# Side-chain swaps in a minibinder against a GST N-terminal domain-containing protein

The most distinctive residue of this site is a phenylalanine that sits, with a proline, between two cysteines. It belongs to our target, a GST N-terminal domain-containing protein, which here faces a helical minibinder of 75 residues. All structures and binding outcomes are computational estimates; none has been measured.

Target sequence: MFVKALRVGLGQLIIFIDFITRPRKQQRPVAAQTQVEQAAKGLTLYQFHACPFCVKTRRTLRRLNVPVALRDAKNNEQDRQTLLEQGGKIKVPCLRIEENGQTTWMYESKVIIEYLDKRFAAA

Starting binder: SREERIRILIEIVADRIRRYLLGDDDDGGEIYRRLVRRIRRRFERDYNGDDEDDMAVALMIAAQEAAEEIAEELQ

Computed backbone of the complex, before any changes:
Amino acid sequence: MFVKALRVGLGQLIIFIDFITRPRKQQRPVAAQTQVEQAAKGLTLYQFHACPFCVKTRRTLRRLNVPVALRDAKNNEQDRQTLLEQGGKIKVPCLRIEENGQTTWMYESKVIIEYLDKRFAAA
Amino acid sequence: SREERIRILIEIVADRIRRYLLGDDDDGGEIYRRLVRRIRRRFERDYNGDDEDDMAVALMIAAQEAAEEIAEELQ
Repeated sequence: MFVKALRVGLGQLIIFIDFITRPRKQQRPVAAQTQVEQAAKGLTLYQFHACPFCVKTRRTLRRLNVPVALRDAKNNEQDRQTLLEQGGKIKVPCLRIEENGQTTWMYESKVIIEYLDKRFAAA
Repeated sequence: SREERIRILIEIVADRIRRYLLGDDDDGGEIYRRLVRRIRRRFERDYNGDDEDDMAVALMIAAQEAAEEIAEELQ
């Protein structure tokens, strides 16, 4: 009982800290932002809403202004099953990359953030 | 200043945790002061830079760990 209430409160705390420390979004010319938005259509982030490393990854996406689809691997059974069966393990954050007929499942927040920075920071 | 902003953030977070743990109970500020000390100690151990995202995550982790530790001591 207390453990569940504490975990819910800690999740809310994580979201609160994220809110009061929000970064500003990167601004691009309209043509460049359109290209980023097209590239983002092939990207999907499997995540838990209140996980700090998932939050860090979402903050990177916000800062880079890259509108990647989010999947809730904690509360959505279908998304969790897809992550397990297709990605190989229930571990978040995980970025699914669908490009050129190939699908890549990229784990580890450090790896995902490095990929996003390399691909989109200069875009 | 950045140092002042970090201090204010730690104090805001400590007060939020205190309210969650104590509700309307009044302990004369004891839990709040313990939270500030423990959050600051853990934050300073883990955070050494100027990246806002690293700062935010370090604060999240420090706050979570401090809250869990104090909640266990209150049981």

The target offers a long hydrophobic helical surface from Phe2 to Thr21, the Pro52 and Phe53 pair, and a basic patch of Lys56, Arg59 and Arg63. Binder helix 1 lies along the hydrophobic surface, and helix 3 spans both that surface and the basic patch. Every swap is made in the binder and judged against the parent sequence, the best design at that point.

## Ile17Val + Ala71Leu

If we introduce Ile17Val + Ala71Leu, predicted binding stays about the same. In helix 1, the shorter valine still reaches target Leu13. Near the end of helix 3, leucine keeps alanine's contact with target Leu6 but loses target Phe2, as does binder Gln75. Neither swap is kept.

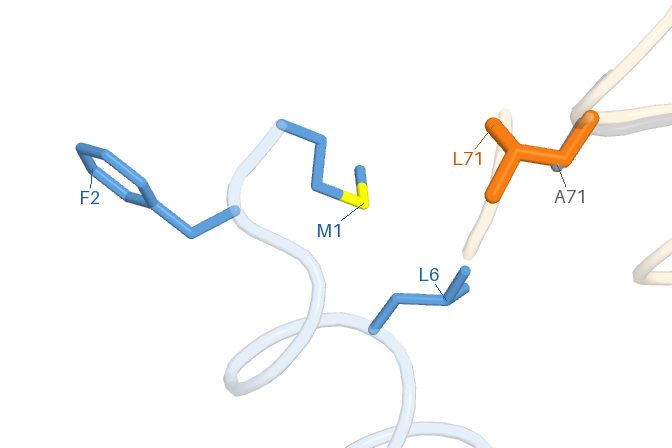
Ala71Leu beside target Met1, Phe2 and Leu6, with the old side chain gray, the new one orange and target residues blue. Dashes in these pictures mark polar contacts in a single prediction; a bond that most other predictions lack is treated as absent in the text.

## Ile61Phe + Gln64Met

The Ile61Phe + Gln64Met design is predicted to bind far more tightly than the parent sequence. In helix 3, Ile61 only grazes target Phe53, whereas phenylalanine rests against both Pro52 and Phe53, rings that suit an aromatic partner. Methionine keeps glutamine's contact with target Leu10 and better matches its nonpolar character. Either swap could drive the gain, and both carry forward.

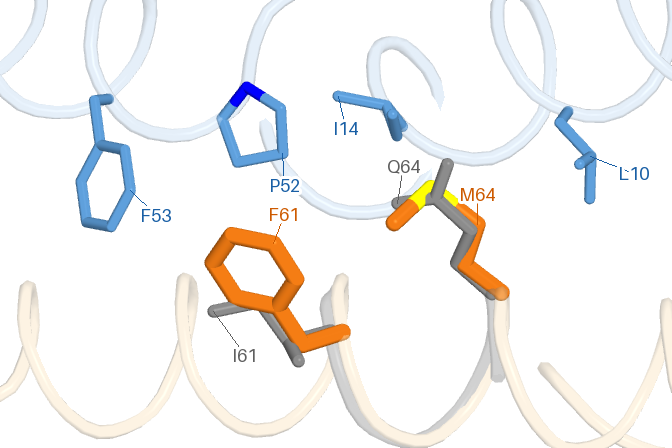
Ile61Phe + Gln64Met with target Leu10, Ile14, Pro52 and Phe53.

## Tyr20Met + Ala56Val

Introduced into this binder, Tyr20Met + Ala56Val improves predicted binding. Methionine stays against target Gly9 but gives up tyrosine's hydrogen bond to the target Ala5 backbone. In helix 3, valine settles against target Thr21 and Arg59, which alanine hardly reaches. Filling that space may outweigh the contacts lost elsewhere, between binder Met55 and target Thr21 and between binder Met64 and target Leu10. Both swaps stay.

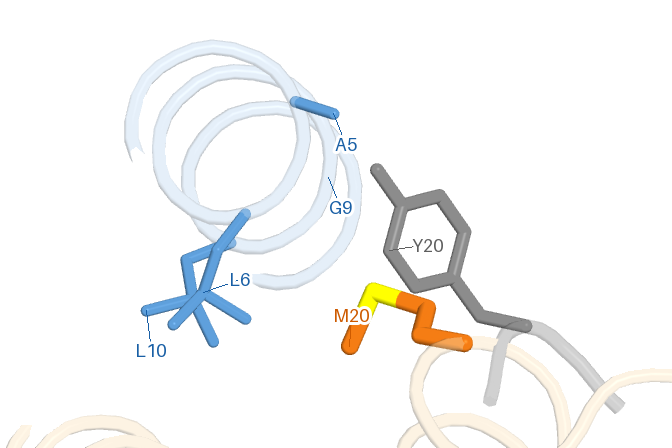
Tyr20Met with target Ala5, Leu6, Gly9 and Leu10.

## Val56Leu + Val57Thr

With Val56Leu + Val57Thr, we see much looser predicted binding. Leucine holds target Thr21 but loses Arg59, while position 57 trades target Lys56 for Phe53. Binder Asp53 also loses its salt bridge to target Arg63, and binder Leu59 leaves target Ile17, suggesting that helix 3 sits less well. The parent sequence stands.

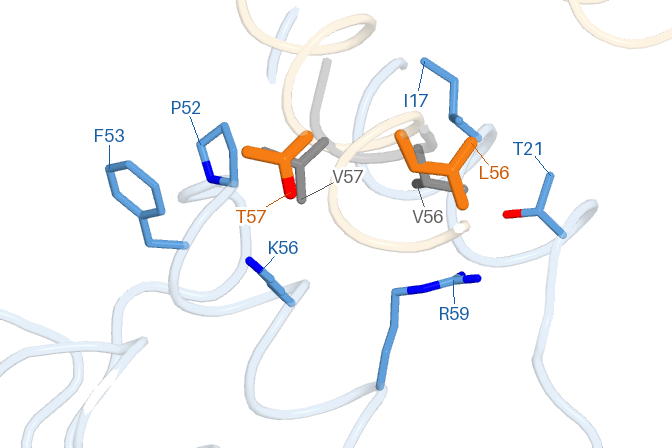
Val56Leu + Val57Thr with target Thr21, Phe53, Lys56 and Arg59.

## Leu9Phe

The Leu9Phe design is expected to bind far less tightly than the parent sequence. In helix 1, the ring meets target Ile20 and Thr21 just as leucine does, but binder Leu59 loses target Ile17. The extra bulk may disturb neighboring packing, and a new salt bridge from binder Glu68 to target Arg7 does not compensate. Leucine stays.

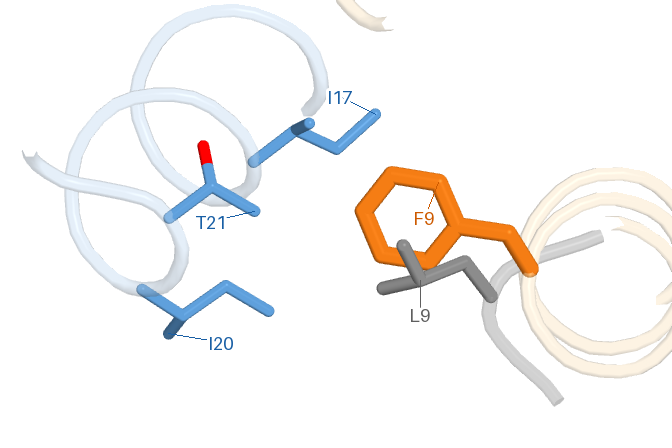
Leu9Phe with target Ile17, Ile20 and Thr21.

## Ile17Arg

In this binder, Ile17Arg severely impairs predicted binding. The original isoleucine lies against target Leu13; with arginine, the complex cannot be modelled reliably, so there are no new contacts to read. The likely problem is the cost of burying a charge against a hydrophobic surface. The swap is dropped.

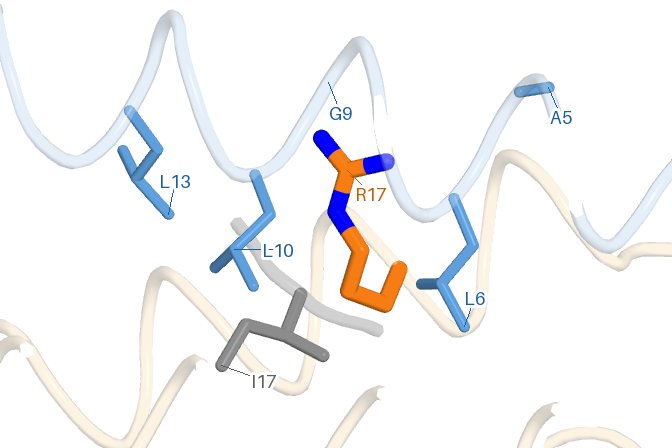
Ile17Arg with target Ala5, Leu6, Gly9, Leu10 and Leu13.

## Val56Asn + Phe61Trp

If we introduce Val56Asn + Phe61Trp, computed binding becomes far looser. In the parent sequence these positions cover target Thr21, Arg59, Pro52 and Phe53, but this design has no dependable placement. Asparagine puts a polar amide into a packing position, and tryptophan needs more room than phenylalanine. Either could be responsible, and neither is kept.

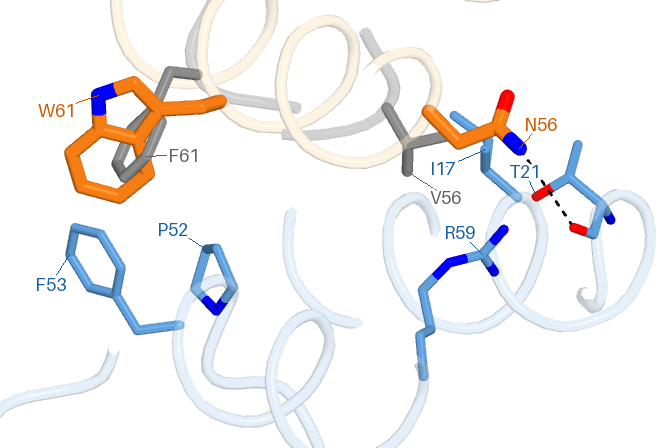
Val56Asn + Phe61Trp with target Thr21, Pro52, Phe53 and Arg59.

## Leu9Met + Glu52Trp

The Leu9Met + Glu52Trp design is predicted to bind less tightly than the parent sequence. Methionine retains target Thr21 but loses Ile20, perhaps because it lacks leucine's branched shape. Tryptophan, replacing a glutamate that scarcely meets the target, lies against target Thr21 and hydrogen-bonds to its backbone. Those additions do not rescue the pair, which is set aside.

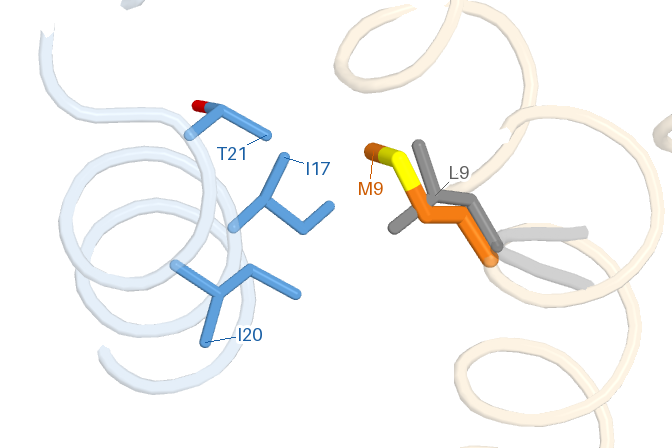
Leu9Met with target Ile17, Ile20 and Thr21.

## Ile39Leu

When introduced, Ile39Leu improves predicted binding. This position is in helix 2, and neither side chain makes steady contact with the target, although binder Ala63 now meets target Leu13. Direct contacts do not explain the gain; a small adjustment in how the binder's helices pack is one possibility. Leu39 joins the parent sequence.

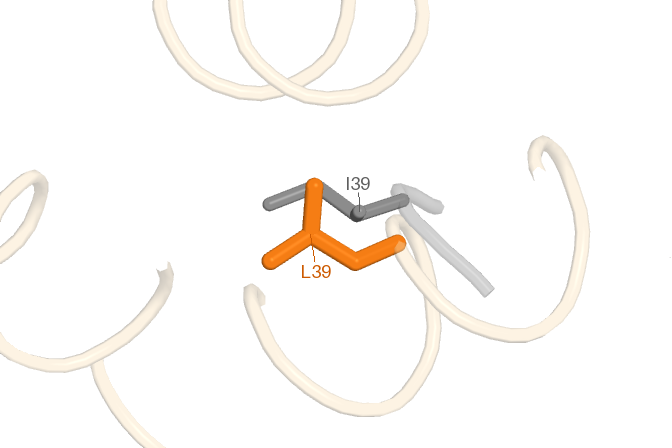
Ile39Leu, with no target residue close enough to be drawn.

## Val56Met + Phe61Lys

With Val56Met + Phe61Lys, we get much looser modelled binding. Methionine reaches target Ile17 and Thr21 but abandons Arg59. Lysine only brushes target Pro52, so the ring packing on Pro52 and Phe53 is gone. Helix 1 also loses contacts with target Phe16 and Ile20. Together these losses probably outweigh new contacts elsewhere, and both swaps are dropped.

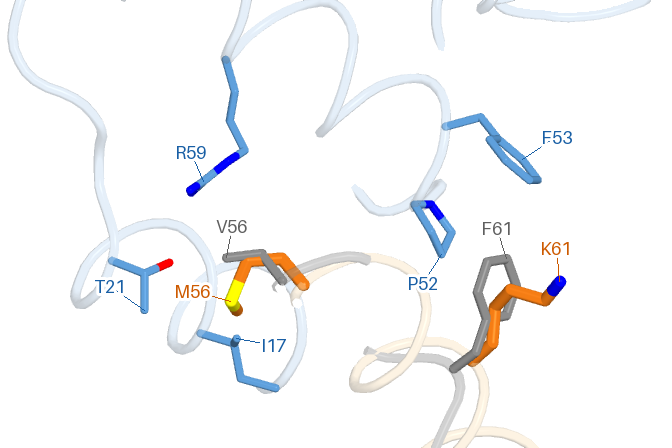
Val56Met + Phe61Lys with target Ile17, Thr21, Pro52, Phe53 and Arg59.

## Val56Ala + Glu68Asp

The Val56Ala + Glu68Asp design is expected to bind less tightly than the parent sequence. Both swaps shorten helix 3 side chains: alanine falls back from target Thr21 and Arg59, and aspartate hardly reaches target Leu10, where glutamate rests. Thinner packing at either place could account for the loss. Neither carries forward.

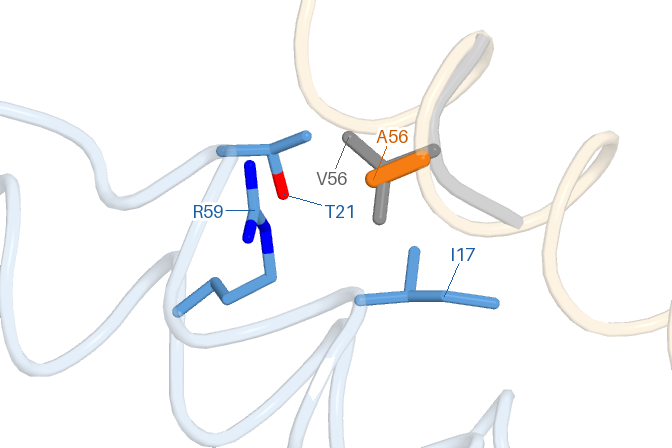
Val56Ala with target Ile17, Thr21 and Arg59.

## Val56Ile

Introduced alone, Val56Ile impairs predicted binding. Isoleucine keeps valine's contacts with target Thr21 and Arg59 and adds Ile17, which looks attractive locally. However, binder Leu9, Leu59 and Ala63 lose target Ile20, Ile17 and Leu13, respectively. One extra carbon seems enough to unsettle the wider interface, so valine stays.

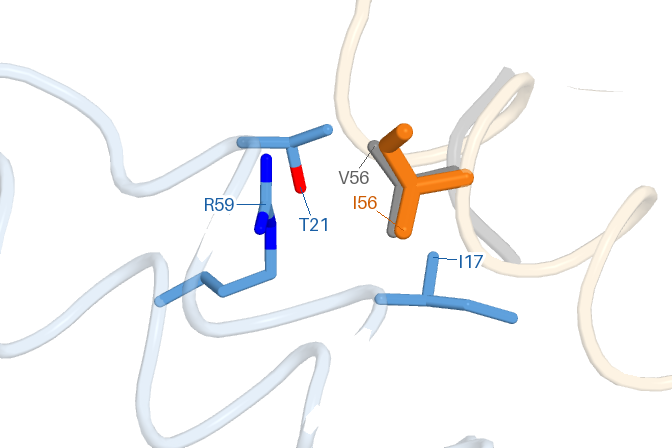
Val56Ile with target Ile17, Thr21 and Arg59.

## Arg5Asn + Ala63Val

If we introduce Arg5Asn + Ala63Val, predicted binding loosens. Asparagine loses arginine's glancing contact with target Thr21. Valine, though larger than alanine, only skims target Leu13 and its neighbors, while binder Leu9 and Ile12 lose their hold on target Ile20, Thr21 and Phe16. A branched residue at 63 may shift the helices, but its effect is not isolated here. The parent sequence is unchanged.

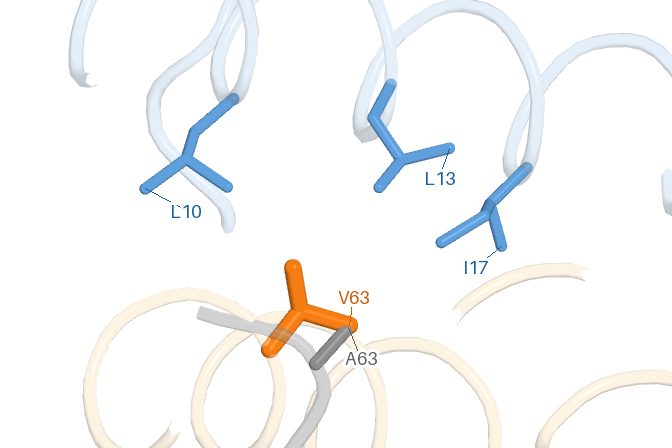
Ala63Val with target Leu10, Leu13 and Ile17.

## Met60Ile

The Met60Ile design is predicted to bind about as well as the parent sequence. From helix 3, isoleucine keeps methionine's hydrophobic partners, target Ile14, Ile17, Pro52 and Val55. It loses target Asp18, and binder Arg16 leaves target Leu13, at little apparent net cost. With no clear gain, methionine remains.

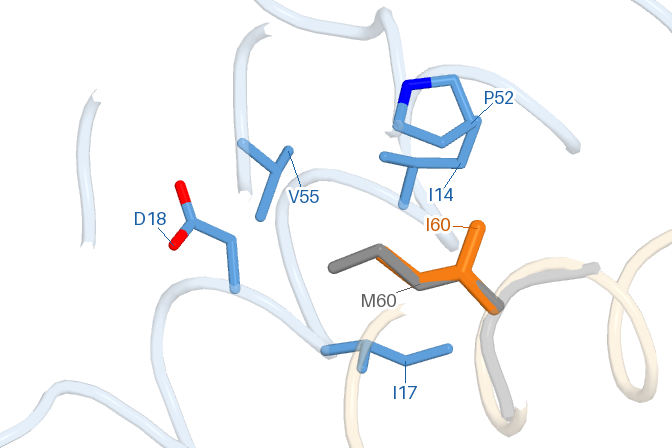
Met60Ile with target Ile14, Ile17, Asp18, Pro52 and Val55.

## Glu52Gln + Val56Ala

In this binder, Glu52Gln + Val56Ala weakens computed binding. Position 52 stays at the fringe of the interface with either side chain, while alanine again gives up close packing on target Thr21 and Arg59. Losing valine is the likelier cause, although removing a negative charge near the basic patch could contribute. Neither swap is kept.

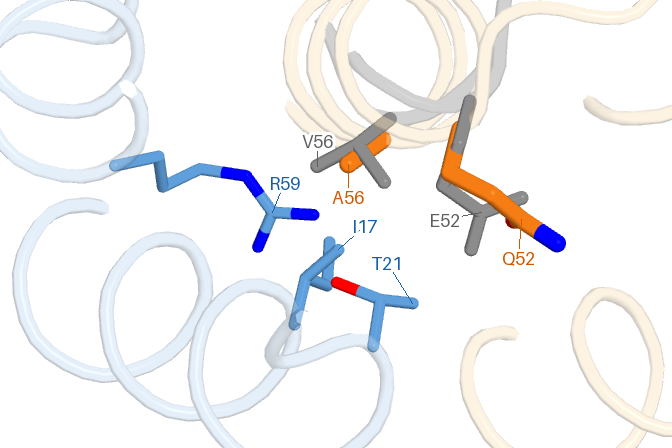
Glu52Gln + Val56Ala with target Ile17, Thr21 and Arg59.

## Glu52Val + Asp53Ala

With Glu52Val + Asp53Ala, we see far looser predicted binding, and no trustworthy bound arrangement emerges. In the parent sequence, Asp53 rests on target Lys56 and forms salt bridges with Arg59 and Arg63, whereas Glu52 makes only marginal contact. Alanine cannot form those bridges, which is the most plausible explanation, though both acids are removed together. The pair is discarded.

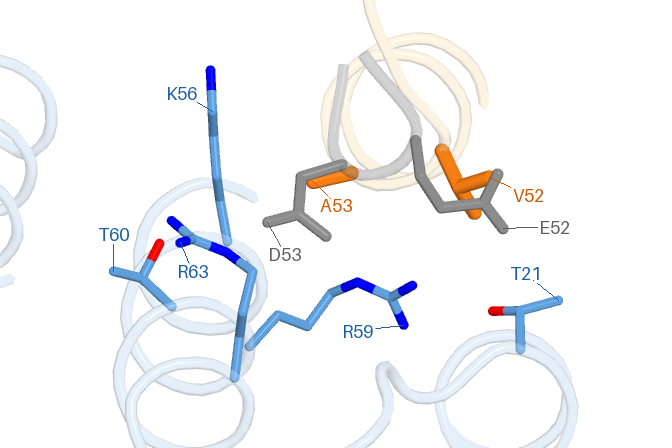
Glu52Val + Asp53Ala with target Thr21, Lys56, Arg59, Thr60 and Arg63.

## The resulting binder

The best design carries Tyr20Met + Ile39Leu + Ala56Val + Ile61Phe + Gln64Met. It is predicted to bind far more tightly than the starting binder, through a confidently modelled interface.

Final sequence: SREERIRILIEIVADRIRRMLLGDDDDGGEIYRRLVRRLRRRFERDYNGDDEDDMVVALMFAAMEAAEEIAEELQ

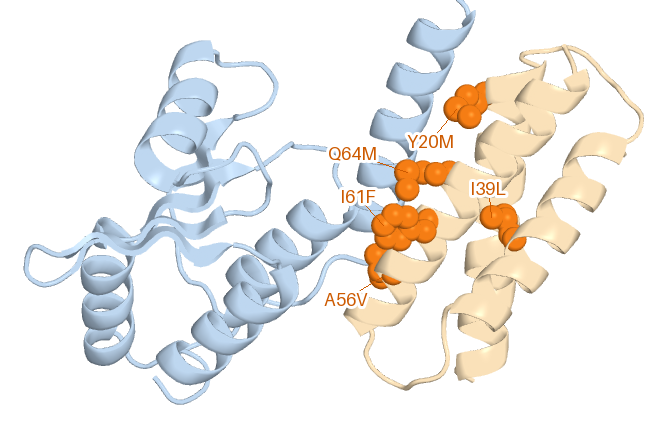
The whole final complex, with the target pale blue, the binder pale orange and side chains that differ from the start as orange spheres.

## What this target wants

The predictions favor nonpolar packing along the target's Phe2 to Thr21 surface, supplied largely by binder Leu9, Ile12, Val13, Ile17 and Met20 in helix 1 and by Leu59, Ala63, Met64 and Ala71 in helix 3. Binder position 60 links that surface to target Pro52 and Val55, and accepts methionine or isoleucine. The favored designs also put phenylalanine at 61 against target Pro52 and Phe53, and aspartates at 53 and 54 opposite the basic patch.

Fit appears to matter more than bulk. Binder position 56 does best with valine: isoleucine alone lowers predicted binding, as does every paired swap that replaces the valine. Leucine is preferred at 9 and, away from the interface, at 39. The predictions argue against phenylalanine at binder position 9 and arginine at 17 and, from paired swaps only, against lysine or tryptophan at 61, valine at 63, and removing the acids at 52 and 53.